Reading a nanobody interface on ScpB

The nanobody in this tutorial covers a mixed surface of helices, strands and loops on the SMC-Scp complex subunit ScpB, along with the target's C-terminal tail. Nonpolar side chains lie there among arginines and acidic residues. All structures and outcomes described here are computed predictions that no measurement has verified.

Target sequence: MNEDHLARVQAIAEAALLAAGKPLSLEQLRELFVEDERPSRQVMEHVLVQLDKACEGRGFELKKVASGYRLQVREELAPWVGRLFEEKPQRYSRALLETLALIAYRQPITRGEIEDIRGVTVSSNIIRTLLEREWVRVVGHRDVPGRPAMYATTRQFLDYFNLTGLDELPPLSEVRDLEEIGREIERNIQGEIQFESSQNDSSDDPGQPGDNQAAESEQTLH

Starting binder sequence: QVQLVETGGGLVQPGGSLRLSCTASGFSVKYYWMNWVRQAPGKGLEWLSGIVPYTGEKYYVDSVKGRFTISRDNAKNTLYLQMNSLQPDDTAVYFCARSLVPALKDIDEMDYWGQGTQVTVSS

A model of the two together, with the target as the first chain:
């Protein structure tokens, strides 16, 4: 293999990742090359490993997420770089993070099923926020009276929380506290500043524990 | 390397049965939305069935409900489609497909596909 060729592939990949401003898949990177010059998947993976090594000591890193690869600011530098945006990072409530975690493990799931498992009412504001951020979407409706919406996580959820897939979540058998899982998900946020949390997140989860059952059964998709 | 390999296709008479298998490598089927999709000659892709991560809840398109059964064996990392009461219009290439996100009917969300296995139903 020609080292000049590999260096050129690496330079093109780096430039594309910089210019795209979003993750690029291995195939999207390969498609930048005409068929006669297209690196194999193995060659491109090798090049990406070399690109990641080349980022050592720099202010950014190569990160693999669900949608592919991206260049992003190193977490330890986020306090300085975050000042470019002037807006205070949004702090996510305990109830929102717990709801998001529960959806991730039990999807597709309805609001009523979430409430049954959590033992408290889930506010419409939480669901709206998850939908607006595109971390969650409606994927269908249960075939029961009312035809409630079923929610599931999105690719944006995976990308935003620096995940390559749901297998990077803690095993379900080890889930004992939804808040802890939600905090682990939040900790994976791409390069964002964690502000002082105490004063500006006073939202509470007003719900109470209740006796509810999780929905179970085979569902027909219509 | 993520890979999906379908087996179990073949020629069968109307009313017959076949069981398709899809062996996965490079990931665990338990943690992904796994799907069966088919393509009849000269037609587009048709989503048939899916099984959700973790809980294993199963979903079917109406045209196969009651005749086809999706299942998975997490220990063998294998997805199955049991097809009963096959008719000539079930003739197609059948694909196993994975998605990272909910892809019940959404073919565009599927990130890895097998090469497919041919099912032919004729008298």
């Amino acid at each position: 293999m020609n080292e000049d060729h590999l260096a050129r592939v690496q330079a093109i990949a780096e430039a594309a990742l910089l210019a795209a401003g979003k993750p690029l898949s291995l195939e999207q990177l390969r498609e930048l090359f005409v068929e006669d010059e297209r690196p194999s998947r193995q060659v491109m993976e090798h090049v990406l490993v070399q690109l990641d090594k080349a980022c050592e000591g720099r202010g950014f890193e190569l990160k693999k997420v669900a949608s592919g690869y991206r260049l992003q600011v190193r977490e330890e530098l986020a306090p300085w770089v975050g000042r470019l945006f002037e807006e205070k990072p949004q702090r996510y409530s305990r109830a929102l993070l717990e709801t998001l975690a529960l959806i991730a493990y039990r999807q597709p799931i309805t609001r009523g099923e979430i409430e049954d498992i959590r033992g408290v009412t889930v506010s419409s504001n939480i669901i709206r926020t998850l939908l607006e951020r595109e971390w969650v979407r409606v994927v269908g409706h249960r075939d029961v009276p009312g035809r409630p919406a079923m929610y599931a996580t999105t690719r944006q959820f995976l990308d935003y929380f620096n995940l390559t897939g749901l297998d990077e979540l803690p095993p379900l058998s080890e889930v004992r506290d939804l808040e802890e899982i939600g905090r682990e998900i939040e900790r994976n946020i791409q390069g964002e500043i964690q502000f002082e949390s105490s004063q500006n997140d006073s939202s509470d989860d007003p719900g109470q524990p209740g006796d509810n059952q999780a929905a179970e059964s085979e569902q027909t998709l219509h | 390397q993520v890979q999906l390999v379908e087996t179990g296709g073949g020629l069968v008479q109307p009313g017959g049965s076949l069981r398709l298998s899809c062996t996965a490598s490079g990931f665990s089927v338990k943690y992904y939305w796994m799907n069966w999709v088919r393509q009849a000659p000269g037609k587009g892709l048709e989503w048939l069935s899916g099984i959700v991560p973790y809980t294993g809840e199963k979903y079917y398109v109406d045209s196969v409900k009651g005749r086809f059964t999706i299942s998975r064996d997490n220990a063998k990392n294998t997805l199955y489609l049991q097809m009963n009461s096959l008719q000539p219009d079930d003739t197609a290439v059948y694909f196993c497909a994975r998605s990272l996100v909910p892809a019940l009917k959404d073919i565009d969300e599927m990130d890895y596909w097998g090469q497919g296995t041919q099912v032919t139903v004729s008298s």

Residues are numbered sequentially along each chain, without an antibody numbering scheme. Each trial edits the parent sequence, meaning the best binder so far, and is compared with it.

1. True or false: V52L with Y54E, both in CDR2, weakens predicted binding? True, and by a wide margin. In the parent sequence, V52 rests on target P108, while Y54 lies against target Y105 and hydrogen-bonds to the backbone of target L166. The variant has no reliable pose. A charge beside these largely nonpolar partners may be costly, but the two edits cannot be judged separately.

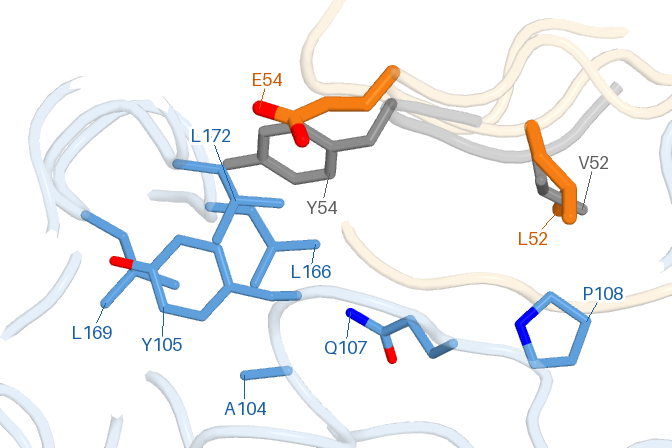
V52L and Y54E near target Y105, P108 and L166, with old side chains in gray, new ones in orange and target residues in blue. These views use one predicted model apiece and draw its polar contacts as dashes; the text counts only contacts that most of the models share.

2. Could Y54F cost the binder some of its modelled grip? No, the predicted grip tightens. Removing the hydroxyl gives up the hydrogen bond to target L166, but the ring now packs against that leucine as well as target Y105. This patch seems to prefer a purely nonpolar ring. Y54F joins the parent sequence.

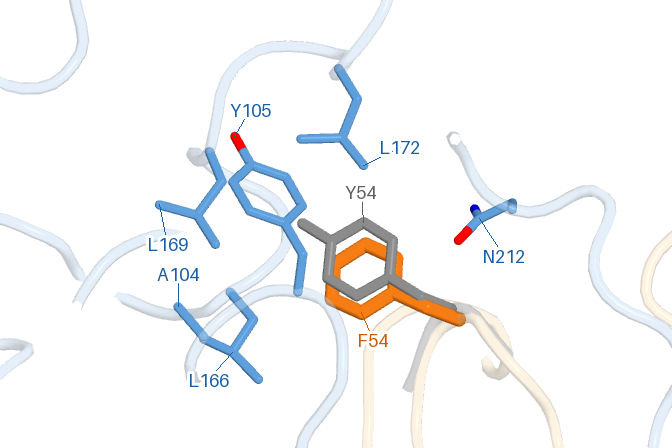
Y54F beside target Y105, L166 and L169.

3. If you try V52D with E57D in CDR2, what outcome do you anticipate? A steep decline in predicted binding. The parent's V52 touches target P108, and its E57 forms a salt bridge with target R142 and hydrogen bonds with target S217 and Q219. No dependable pose emerges for the variant. Burying a charge against proline could be responsible, as could shortening the acid's reach.

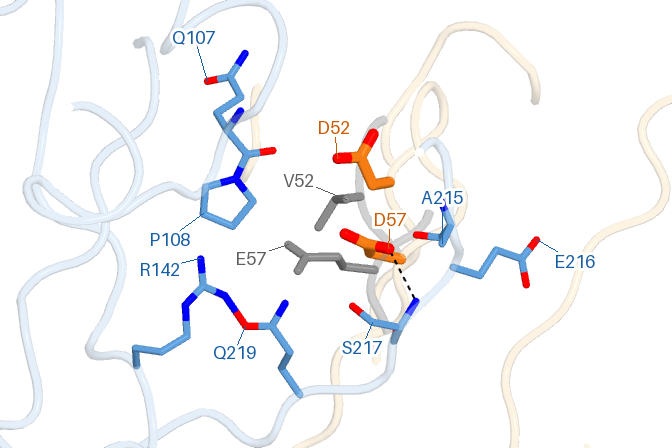
V52D and E57D with target P108, R142, S217 and Q219.

4. Does L100Q in CDR3 improve modelled recognition of the target? No, predicted recognition worsens. Glutamine keeps leucine's contact with target A66 and adds a hydrogen bond to the backbone of target T164. Elsewhere, binder W47 loses target L221 and binder K58 loses target E216. The new bond may not repay the cost of taking an amide out of water.

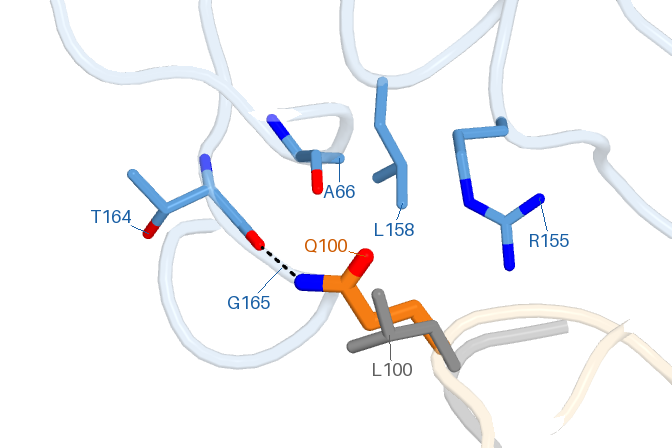
L100Q near target A66 and T164.

5. True or false: F54A in CDR2 makes for a weaker predicted binder? True, it is computed to be much weaker. The ring lies against target Y105 and L166, whereas alanine only grazes the tyrosine. Neighbouring binder P53 also loses target L166. A methyl group is probably too small to cover this patch.

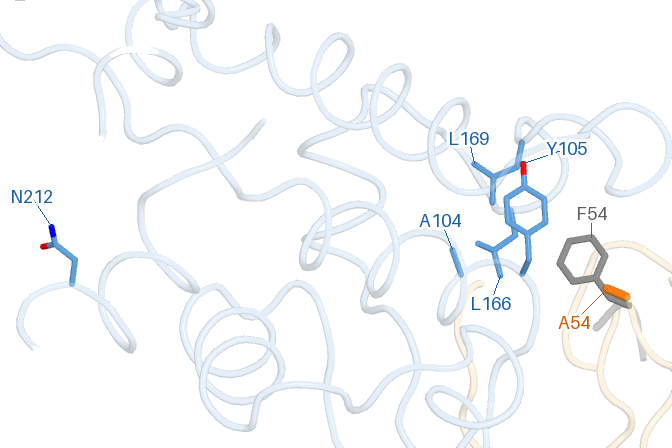
F54A beside target Y105, L166 and L169.

6. Could E57W in CDR2 with V101Q in CDR3 loosen the modelled grip? Yes, it is predicted to loosen greatly. Tryptophan cannot replace the salt bridge from binder E57 to target R142, and glutamine puts a longer, polar group where binder V101 fits against target T154 and R155. The variant cannot be placed with confidence, and either edit may be to blame.

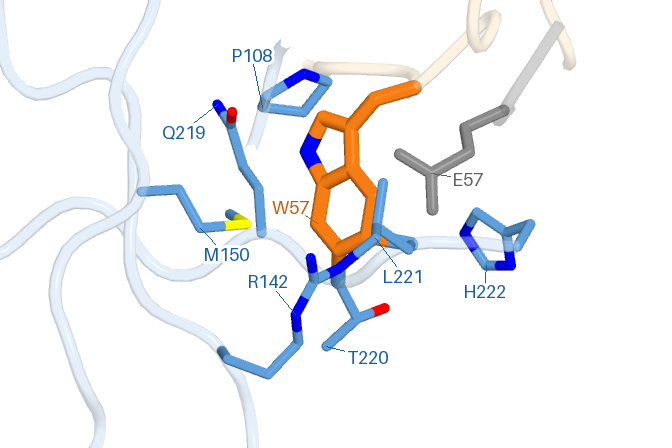
E57W with target P108, R142 and Q219.

7. What would you expect from Y32H in CDR1 together with E57Q in CDR2? A decline in computed binding. Binder Y32 only brushes target G165 and D167, and histidine holds no lasting contact. Binder Q57 loses the glutamate's salt bridge and hydrogen bonds, merely skimming target P108 and R142. The missing charge is a plausible cause, though the pair does not isolate it.

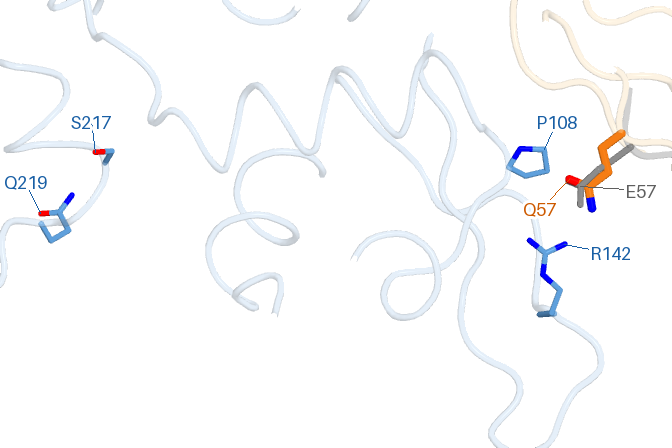
E57Q near target R142, S217 and Q219.

8. Does K58T in CDR2 with L104P in CDR3 confer better predicted recognition? No, it worsens. Binder K58 lies along the target's tail, with a salt bridge to E216, packing against E218 and backbone hydrogen bonds to S217 and Q219. Threonine keeps none of these steadily. Binder P104 trades leucine's contact with target L221 for a faint touch on target V139. Together the edits appear to loosen the hold on the tail.

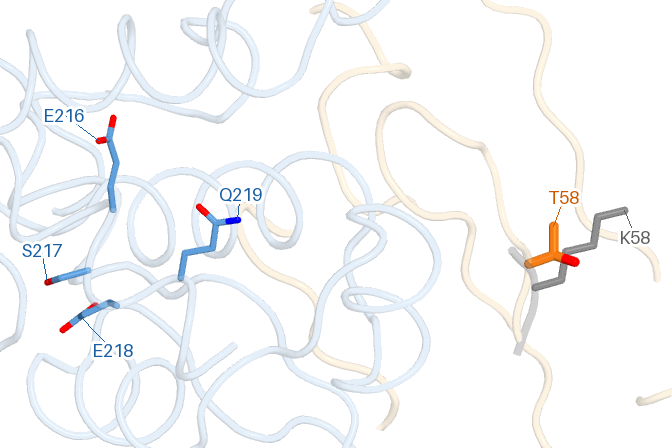
K58T alongside target E216, S217, E218 and Q219.

9. True or false: E109R in CDR3 lowers predicted affinity? True, it falls sharply. Binder E109 forms a salt bridge with target R155, and target R137 is nearby. The variant has no trustworthy pose, but repulsion from these arginines is a natural explanation.

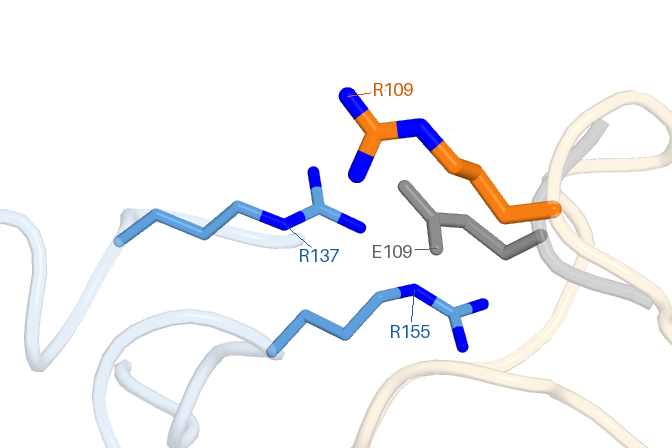
E109R laid onto the earlier design's pose, with target R137 and R155.

10. Could Y31F in CDR1 cost some modelled grip? No, the predicted grip stays about as before. Either ring rests on target D167, so the hydroxyl seems dispensable. Binder K58 loses its links to target E216 and S217 without evident penalty. The parent sequence keeps Y31.

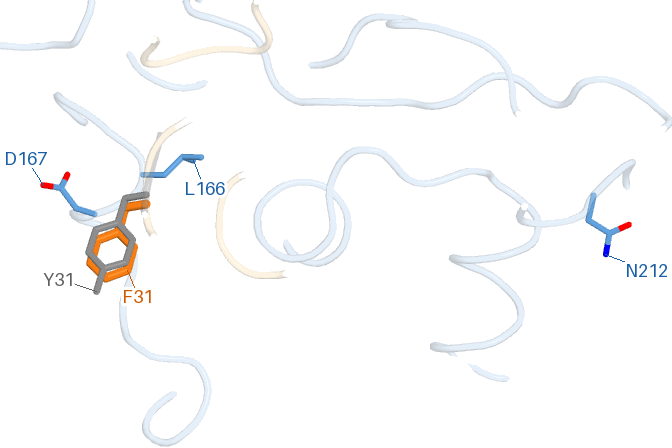
Y31F beside target L166 and D167.

11. If you try F54T in CDR2, what do you anticipate? A large drop in predicted binding. Threonine finds no stable contact where phenylalanine meets target Y105 and L166. The pose shifts, and binder P53 again parts from target L166. As with alanine, a small side chain seems unable to stand in for the ring.

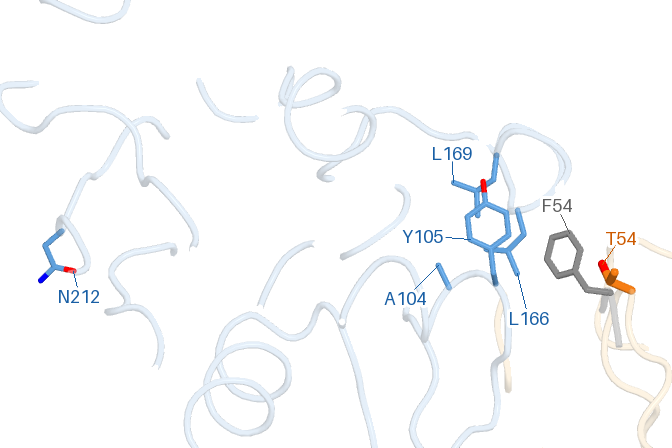
F54T near target Y105, L166 and L169.

12. Does Y59S in CDR2 improve computed recognition? No, it is predicted to become far worse. Binder Y59 spans target P108, Q219 and L221 and hydrogen-bonds to target R142. Serine holds none of them, and the binder shifts. It retains a hydroxyl but presumably lacks the reach and breadth to bridge the target's body and tail.

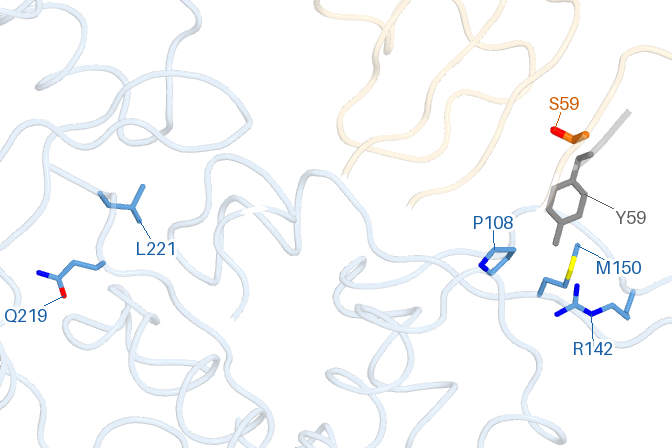
Y59S among target P108, R142, Q219 and L221.

13. True or false: G56Y in CDR2 with V101H in CDR3 weakens modelled binding? True, the predicted loss is large. Binder G56 scarcely reaches target E216 and S217, while binder V101 sits against target T154 and R155. Both edits add bulk, so crowding is possible, but without a credible pose the cause stays open.

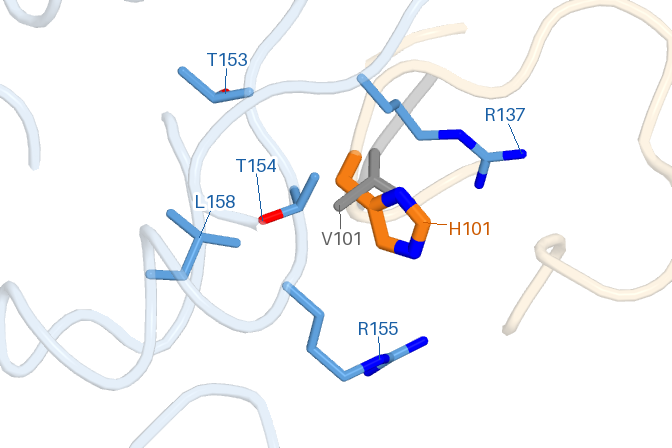
V101H near target T154, R155 and L158.

14. Could G56N alone cost the binder some predicted grip? Yes, the modelled grip loosens. Glycine's faint contact with target E216 and S217 disappears, and binder W47 loses target L221. The local contacts explain little here. Glycine may permit a CDR2 backbone shape that other residues adopt less easily.

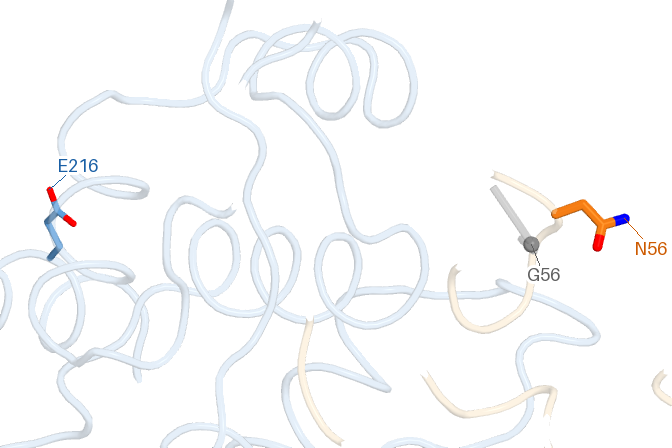
G56N near target E216.

15. What outcome would you anticipate from Y32F in CDR1 with P102V in CDR3? An improvement in predicted binding. Binder F32 settles against target D167, which tyrosine only brushes. Binder V102 packs against target Q107 and P108, giving up proline's contacts with target V139 and A152 and its backbone hydrogen bond to target R137. Binder W33 leaves target Q107 and P108, while binder E109 gains a backbone hydrogen bond to target R155. Better packing at either edited site could explain the gain, and both edits enter the parent sequence.

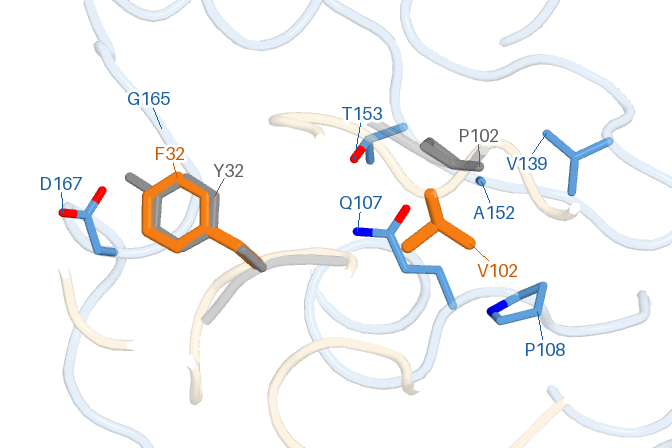
Y32F and P102V with target Q107, P108, V139 and D167.

16. Does P53Q with E57H, both in CDR2, confer improved modelled recognition? No, predicted recognition declines. Binder Q53 still touches target L166, as proline does, but binder H57 loses the salt bridge to target R142 and the contact with target S217. The pose also moves. Losing the acid may again matter, although P53Q could contribute.

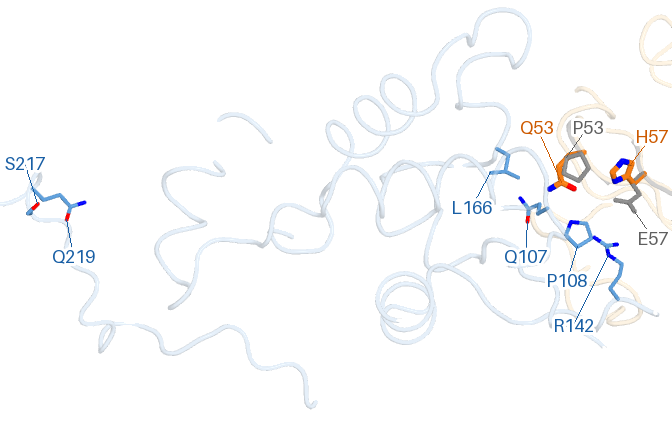
P53Q and E57H with target R142, L166 and S217.

17. True or false: T55G in CDR2 makes a weaker predicted binder? False, computed binding barely shifts. Glycine gives up threonine's contact with target R106, while binder V102 gains a backbone hydrogen bond to target R137. The lost contact may be minor, or the changes may offset each other. The parent sequence keeps T55.

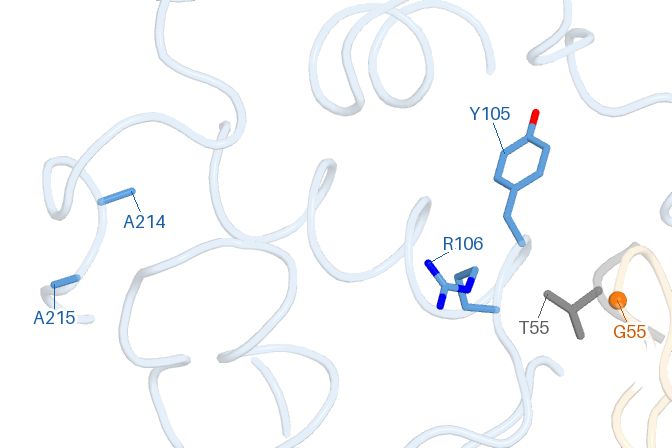
T55G near target Y105 and R106.

The best design in this series comes from trial 15 and carries Y32F, Y54F and P102V. Its predicted binding is far better than that of the start, and its modelled interface is moderately confident.

Final binder sequence: QVQLVETGGGLVQPGGSLRLSCTASGFSVKYFWMNWVRQAPGKGLEWLSGIVPFTGEKYYVDSVKGRFTISRDNAKNTLYLQMNSLQPDDTAVYFCARSLVVALKDIDEMDYWGQGTQVTVSS

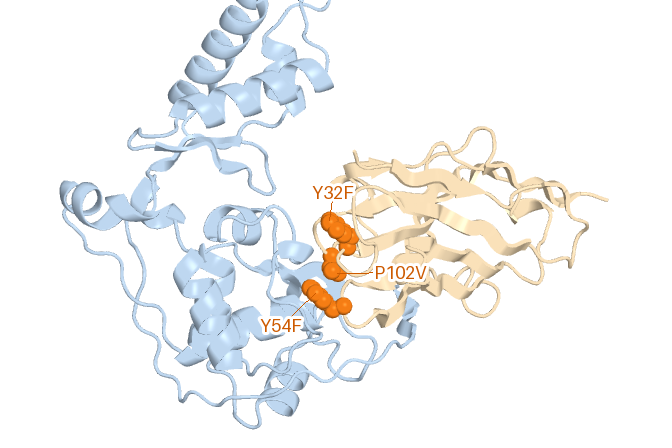
The whole final complex, with the target in pale blue, the binder in pale orange and the side chains from Y32F, Y54F and P102V as orange spheres.

So what does ScpB want from a binder? The predictions favor phenylalanine at binder position 54 against target Y105 and L166, tyrosine at 59 between target P108 and the tail, and glutamate at 109 facing target R155 and R137. They also prefer leucine to glutamine at binder position 100, and glycine to asparagine at 56.

With less certainty, because the evidence comes from paired edits, they favor binder F32 together with V102, compact valines at 52 and 101, glutamate at 57 opposite target R142, and binder K58 and L104 along the target's tail. Y31F and T55G appear tolerated. The predictions argue most clearly against replacing the binder's rings at 54 or 59 with small side chains, and against reversing its charge at 109.